# Designing a minibinder for a Chloroflexota cyclic nucleotide-binding domain

The target is a cyclic nucleotide-binding domain-containing protein from Chloroflexota, and the sequence shown may be just one domain of it.

Target sequence: MVSPELLRRYPFFSGLDEERLVFLAKAAQEDSVAAGEYFFRDGDTLNNLYILMDGEVAITATLPTKGREIVLSSINPGEVFAWSALVPPYQATSAAKAVSPCRVVALDCAPLRTRFAEDHTFGYVIMAQLAQVMRDRIRAMRMETIACLAD

The binder is a 69-residue minibinder with two helices.

Starting sequence: MIYFLLRMVRDLQQVLKVLIEWARRAKNPKYRKLLKEFERESEEIEREIERDFREYEERERRRRRRRAS

Backbone model:
Amino acid sequence: MVSPELLRRYPFFSGLDEERLVFLAKAAQEDSVAAGEYFFRDGDTLNNLYILMDGEVAITATLPTKGREIVLSSINPGEVFAWSALVPPYQATSAAKAVSPCRVVALDCAPLRTRFAEDHTFGYVIMAQLAQVMRDRIRAMRMETIACLAD
Amino acid sequence: MIYFLLRMVRDLQQVLKVLIEWARRAKNPKYRKLLKEFERESEEIEREIERDFREYEERERRRRRRRAS
Repeated sequence: MVSPELLRRYPFFSGLDEERLVFLAKAAQEDSVAAGEYFFRDGDTLNNLYILMDGEVAITATLPTKGREIVLSSINPGEVFAWSALVPPYQATSAAKAVSPCRVVALDCAPLRTRFAEDHTFGYVIMAQLAQVMRDRIRAMRMETIACLAD
Repeated sequence: MIYFLLRMVRDLQQVLKVLIEWARRAKNPKYRKLLKEFERESEEIEREIERDFREYEERERRRRRRRAS
């Protein structure tokens, strides 16, 4: 578990009352991942959503025909990744690799999935924040793709 | 690369379907307004990615013709 005050530092958790924030804090833990290690690989069943506290994470994909790994996007401190842990079928659609030593908040999504089914307002607040993160990530990745193609 | 962008948009659209259902069950007008805005944005993003894909294909066709000549 982490303190609810730690979670309040991140905009992803805005819009929650104290009780719901405490629920999330109980489902969370702080973790460290060494440079070069993977949080997950494409196709993995995901149980955790992550918030990057410190370090840098690369979102990568492996090309089907050549097996070469390419970087799709970078995750910076304060950003969320691994949202597929909350979206059926809960499988990674990319890999996530620590580029540097990282500290993260790892949020166990199994109790969240159960709680959201019982409390649709709670589920809505979190999933709406997630939708905004996904939109922003898609836009950023598109801009990087455009820049690459312009060369 | 374009494939991964479209895959991410499809994931966002799946999230939006869940949000629409929960907003309906919660009967909150504020949630409905936010969701309509997200739906418009997701459609705009998809069109932008498709346009990027067409431009990429045009550049590839021109590159292939130059190599063949």

The site is mostly helical, running from target F116 to L149 and taking in W83 and S84. It combines nonpolar residues such as M127, M134 and I138 with the arginines R135, R139 and R142. Strand residue L72 and loop residues including D42, V87, P88 and T93 complete it.

All structures and binding effects here are computed estimates that experiments would have to confirm. Each trial alters the incumbent, the best design so far, and every change is to a binder residue.

## Trial 1: V9→F

What does a larger nonpolar side chain do here in helix 1?

Result: Predicted binding is about the same. Phenylalanine rests against target I138, as valine does, and its extra bulk finds no new partner. The starting design remains the incumbent.

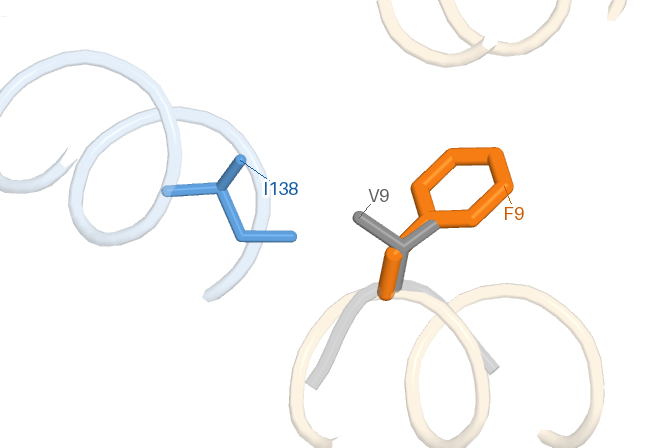
V9→F beside target I138, with the old side chain in gray, the new one in orange and target residues in blue. Dashes in these pictures mark polar contacts in a single prediction; some don't hold up in repeat predictions, and the text doesn't count them.

## Trial 2: R7→Q and F38→M

What follows from removing a charge in helix 1 and a ring in helix 2?

Result: The pair is predicted to leave binding essentially unchanged and is not kept. Q7 gives up arginine's contact with target T93. M38 covers target A131, Q132 and R135 just as phenylalanine does, suggesting that this patch does not require a ring.

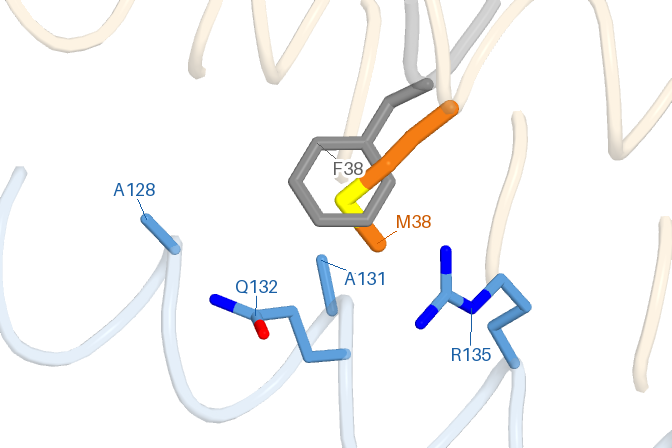
F38→M with target A128, A131, Q132 and R135.

## Trial 3: Q14→R, R25→K and A26→L

How do these three changes to helix 1 fare?

Result: Together they are predicted to improve binding, and they enter the incumbent. Where Q14 only grazes target V87 and P88, R14 hydrogen-bonds to the P88 backbone. K25 preserves contact with target H120, and L26 also reaches it, whereas alanine merely brushes T121. Longer reach may help at 14 and 26, but the credit cannot be divided.

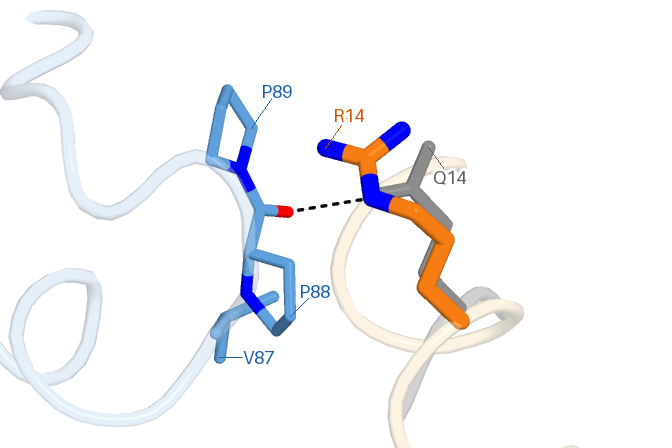
Q14→R with target V87, P88 and P89.

## Trial 4: W22→F

What happens with a smaller aromatic residue in helix 1?

Result: No clear shift in binding is predicted, so W22 stays. Phenylalanine meets the same target residues, F116, H120, G123, Y124 and M127, and apparently covers them adequately in this setting.

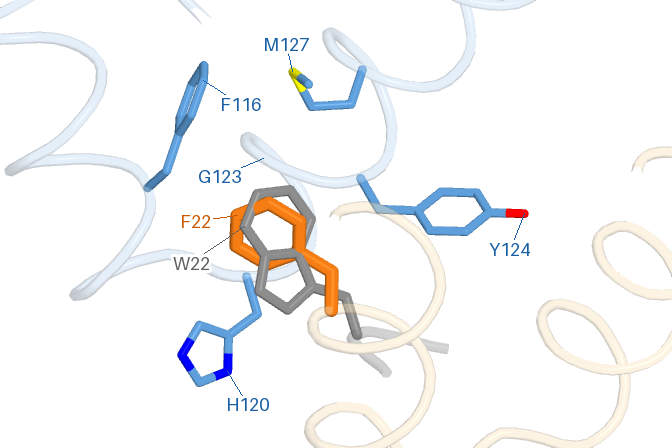
W22→F with target F116, H120, G123, Y124 and M127.

## Trial 5: L12→I and I45→T

What comes of a leucine isomer in helix 1 and a polar residue in helix 2?

Result: These changes are predicted to impair binding and are dropped. I12 retains target M134 and I138 but loses leucine's contacts with A131 and R135. The smaller T45 leaves target R139 and only skims I138. Either loss of packing could be responsible.

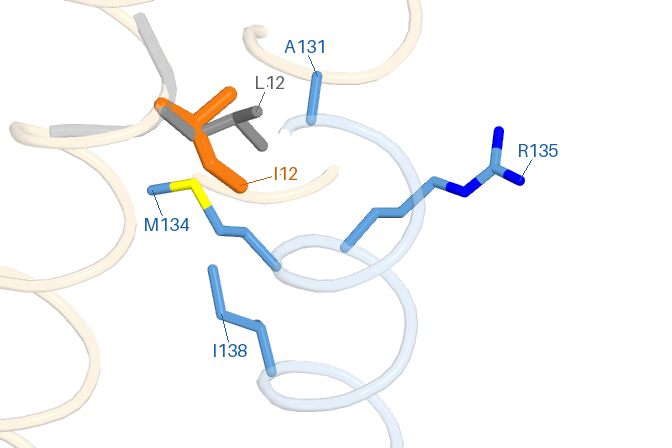
L12→I with target A131, M134, R135 and I138.

## Trial 6: L16→M and E48→K

How does the binder respond to methionine in helix 1 and a charge reversal in helix 2?

Result: Predicted binding is impaired, and the incumbent stands. K48 still lies against target R142 but cannot form glutamate's salt bridge, and binder E41 loses its bridge to target R139. M16 gives up only a faint contact with target A131, making the charge reversal the likelier cause.

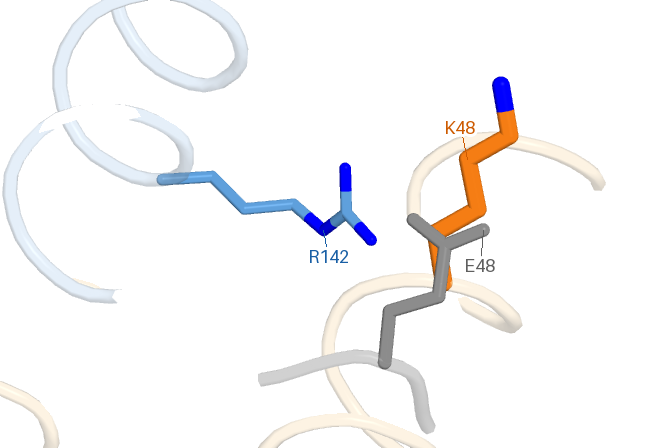
E48→K beside target R142.

## Trial 7: Y31→R

What if a tyrosine in helix 2 becomes positively charged?

Result: This change is predicted to improve binding greatly, and R31 joins the incumbent. Both side chains lie against target Y124. Arginine can interact favorably with an aromatic ring, but that is only a possible reason. Elsewhere, binder L5 gains target T145 and binder D11 gains V87, while binder R7 loses a salt bridge to D42. These shifts do not explain so large an effect.

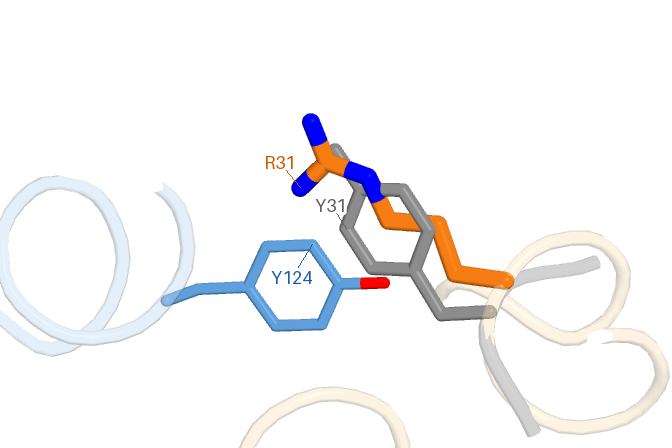
Y31→R beside target Y124.

## Trial 8: A23→E and E48→R

What is the effect of an acid in helix 1 and an arginine in helix 2?

Result: The combination is predicted to impair binding severely and is discarded. E23, like alanine, hardly meets target Y124. R48 replaces the salt bridge to target R142 with a close approach of positive charges, and binder L5 loses target R142 and T145. Repulsion is a plausible cause, although E23 may contribute.

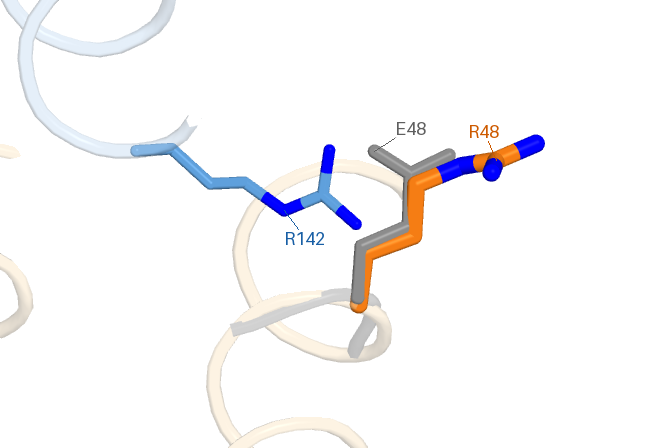
E48→R beside target R142.

## Trial 9: D11→E and E41→V

What happens when an acid in helix 1 lengthens and one in helix 2 turns nonpolar?

Result: The pair is predicted to impair binding, so neither change is kept. E11 retains aspartate's contact with target V87, reaches M134 and hydrogen-bonds to W83 and S84. V41, however, gives up the salt bridges to target R135 and R139 and finds no lasting partner. That loss may outweigh any gain at position 11.

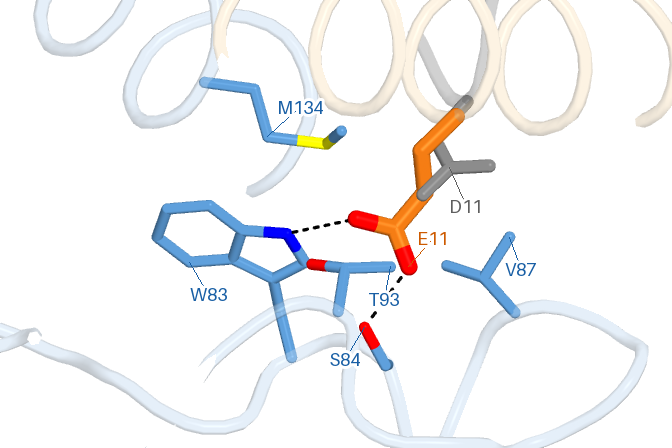
D11→E with target W83, S84, V87, T93 and M134.

## Trial 10: L19→M

How does an unbranched side chain compare with leucine in helix 1?

Result: Methionine is predicted to impair binding, and L19 stays. Both touch target Y124, M127 and A128, so their partners do not explain the difference, though binder F38 loses target Q132. The less flexible leucine may fit more snugly.

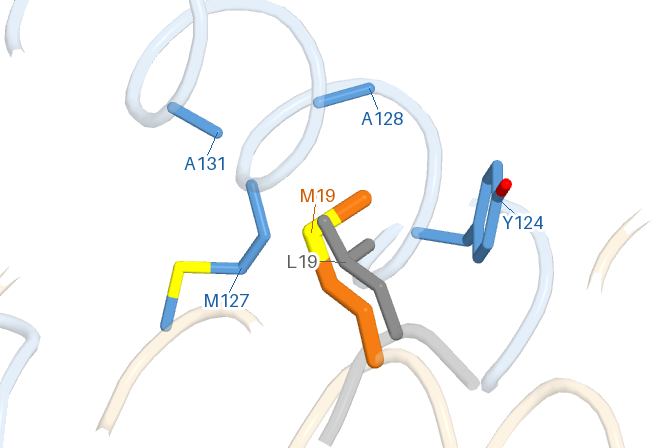
L19→M with target Y124, M127, A128 and A131.

## Trial 11: E48→Q

What does a neutral amide do in place of this helix 2 acid?

Result: Binding is predicted to hold roughly steady, and E48 is retained. Glutamine stays against target R142, with a hydrogen bond replacing the salt bridge. Alongside the lysine and arginine trials, this suggests that avoiding positive charge here matters more than supplying negative charge.

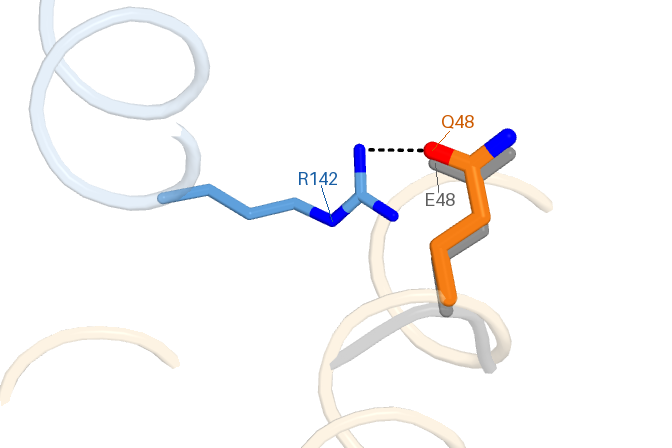
E48→Q beside target R142.

## Trial 12: I2→Y and D11→Q

What do an added ring and an amide bring to helix 1?

Result: They are predicted to improve binding, and both pass into the incumbent. I2 has no lasting target partner, whereas Y2 lies across T145 and L149. Q11 keeps target V87 and adds hydrogen bonds to W83 and S84, as E11 does in trial 9, probably because both are longer than aspartate. Binder R7 also regains its salt bridge to target D42. Neither change is tested alone.

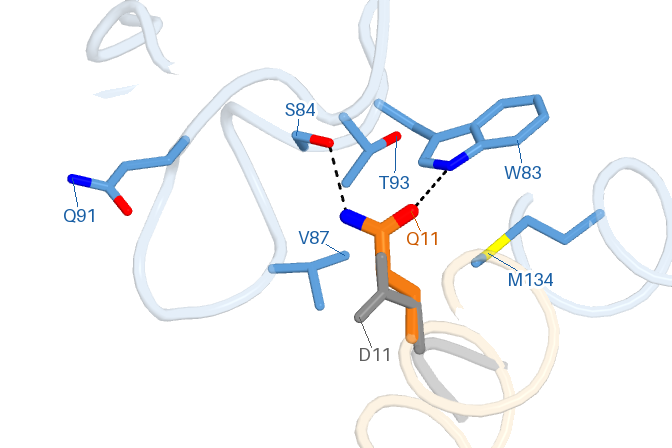
D11→Q with target W83, S84, V87, Q91, T93 and M134.

## Trial 13: L19→M and W22→F

How do these helix 1 changes behave in combination?

Result: Jointly they are predicted to impair binding sharply, and the incumbent is unchanged. M19 keeps leucine's target partners, while F22 gains target F116 but loses M127. The drop exceeds that of L19→M alone, even though W22→F alone is neutral. Altering adjacent residues over M127 may loosen the packing, although the incumbent also differs from those earlier trials.

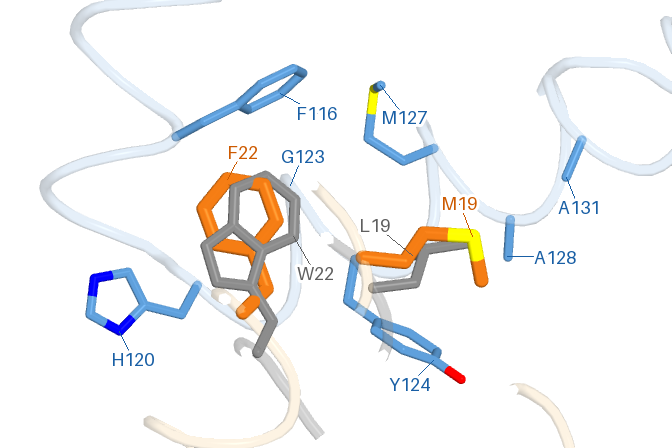
W22→F and L19→M with target F116, H120, G123, Y124, M127, A128 and A131.

## Trial 14: E41→I

What follows when this helix 2 acid alone becomes nonpolar?

Result: Isoleucine is predicted to impair binding, so E41 remains. The salt bridges to target R135 and R139 disappear with nothing in their place, and binder F38 and I45 lose target Q132 and R139, respectively. This supports the idea that losing the acid is also costly in trial 9.

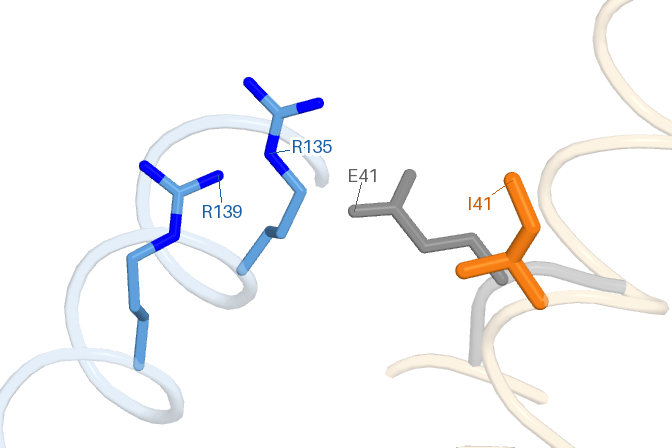
E41→I with target R135 and R139.

## Trial 15: F4→Y

What does an added hydroxyl do near the start of helix 1?

Result: Predicted binding scarcely moves, and F4 stays. Tyrosine keeps target L72, adds A61, T93 and S94, and hydrogen-bonds to D42 and the T62 backbone. The extra contacts bring no clear gain, perhaps because the polar groups must shed water to make them.

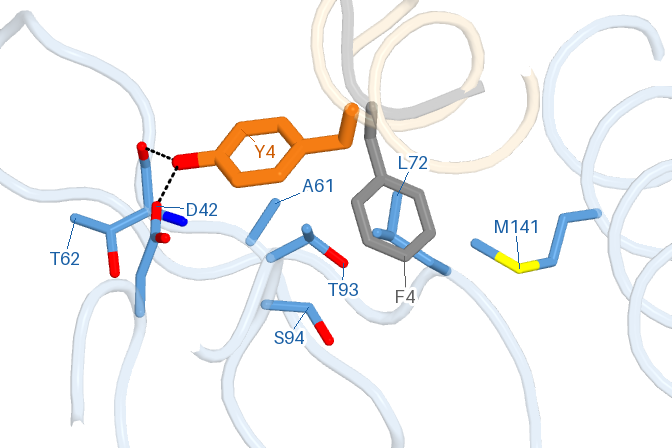
F4→Y with target D42, A61, T62, L72, T93, S94 and M141.

## Trial 16: R7→Q

What happens when this helix 1 charge is removed by itself?

Result: The change is predicted to have little effect on binding and is not adopted. Glutamine loses the salt bridge to target D42 and only brushes T93. That bridge comes and goes between designs and appears dispensable.

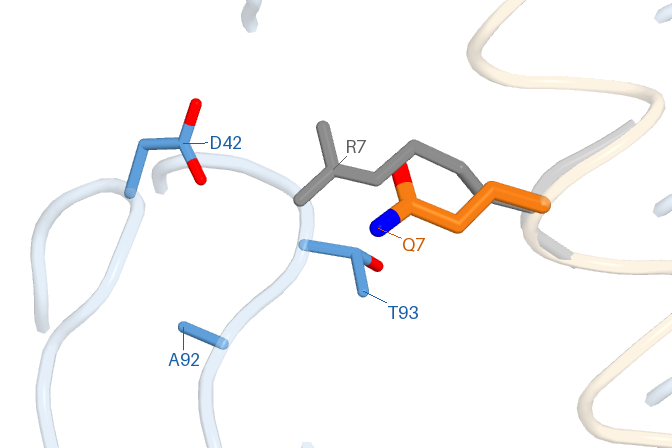
R7→Q with target D42, A92 and T93.

## Trial 17: L26→W and E41→V

How does a large ring in helix 1 fare alongside valine in helix 2?

Result: A large impairment of binding is predicted, and both changes are set aside. W26 extends beyond target H120 to T121 and Y124, while V41 again forfeits the salt bridges to R135 and R139. The drop is greater than in the other trials lacking E41, so tryptophan may carry a cost of its own despite touching more of the target.

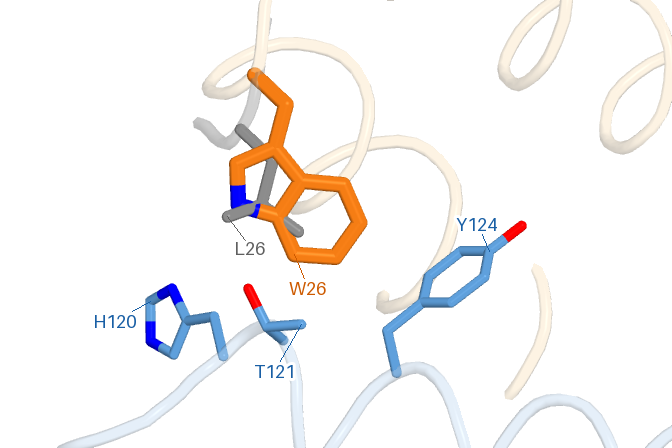
L26→W with target H120, T121 and Y124.

## Trial 18: L5→Q and L12→F

What if one helix 1 leucine turns polar and another aromatic?

Result: This pairing is predicted to impair binding and is not carried forward. Q5 keeps target M141 and R142 and adds a hydrogen bond to T145. F12 retains all of leucine's partners, but binder F38 loses target A131 and Q132, and binder Y2 loses L149. The ring may crowd F38, or glutamine may be a poor neighbor for the nonpolar M141.

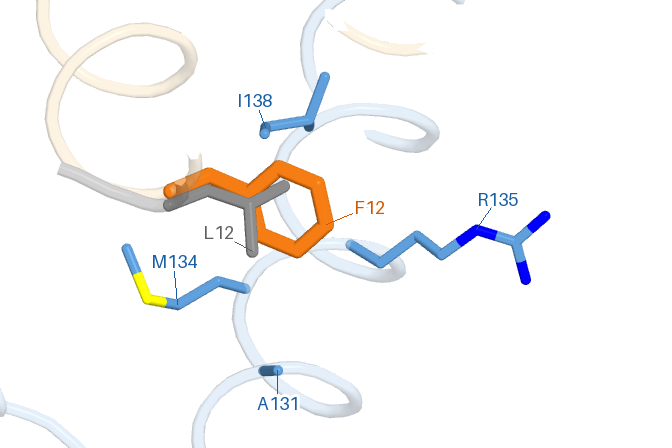
L12→F with target A131, M134, R135 and I138.

## Trial 19: L12→I

How does isoleucine fare here without an accompanying change?

Result: On its own it is predicted to impair binding, so L12 stays. I12 touches target M134, R135 and I138 but misses A131, as in trial 5, and binder V15 loses target M134. Branching closer to the backbone seems to suit this surface less well than leucine's shape.

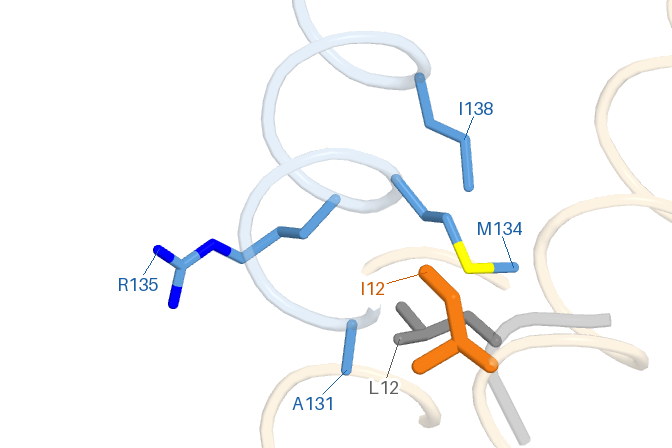
L12→I with target A131, M134, R135 and I138.

## The final design

The best design overall comes from trial 12 and carries I2→Y, D11→Q, Q14→R, R25→K, A26→L and Y31→R. It is predicted to bind far better than the starting design, and its modelled interface is confident.

Final sequence: MYYFLLRMVRQLQRVLKVLIEWARKLKNPKRRKLLKEFERESEEIEREIERDFREYEERERRRRRRRAS

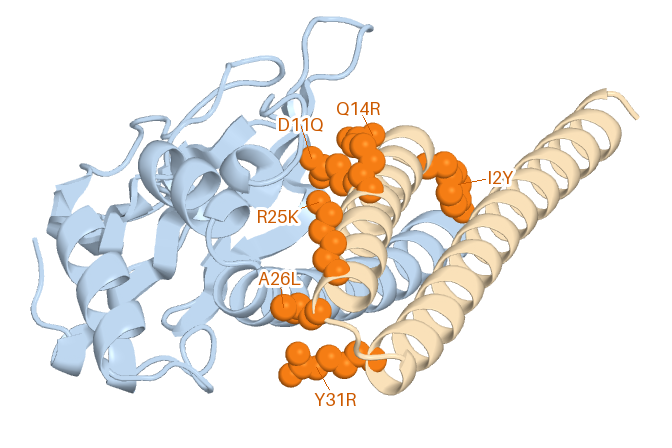
The whole final complex, with the target in pale blue, the binder in pale orange and side chains that differ from the start as orange spheres.

## What this target wants from a binder

The predictions favor a nonpolar face on helix 1, with binder L5, M8, L12, V15, L19 and W22 covering the target from H120 to R142. Shape matters: leucine is preferred to isoleucine at 12 and to methionine at 19. Phenylalanine can serve at 22 but fares poorly together with M19.

On helix 2, they favor arginine at 31 against target Y124 and glutamate at 41 facing R135 and R139. Position 48 accepts glutamate or glutamine beside target R142, which binder D52 also engages. Nonpolar residues at 41 and positive charges at 48 are best avoided.

Around this core, the favored design places Y2 over target T145 and L149, Q11 at W83 and S84, R14 at the P88 backbone and L26 against H120, although these gains are predicted only in combinations. Positions 4, 7, 9 and 38 tolerate the changes tried, and added contacts alone do not guarantee better predicted binding.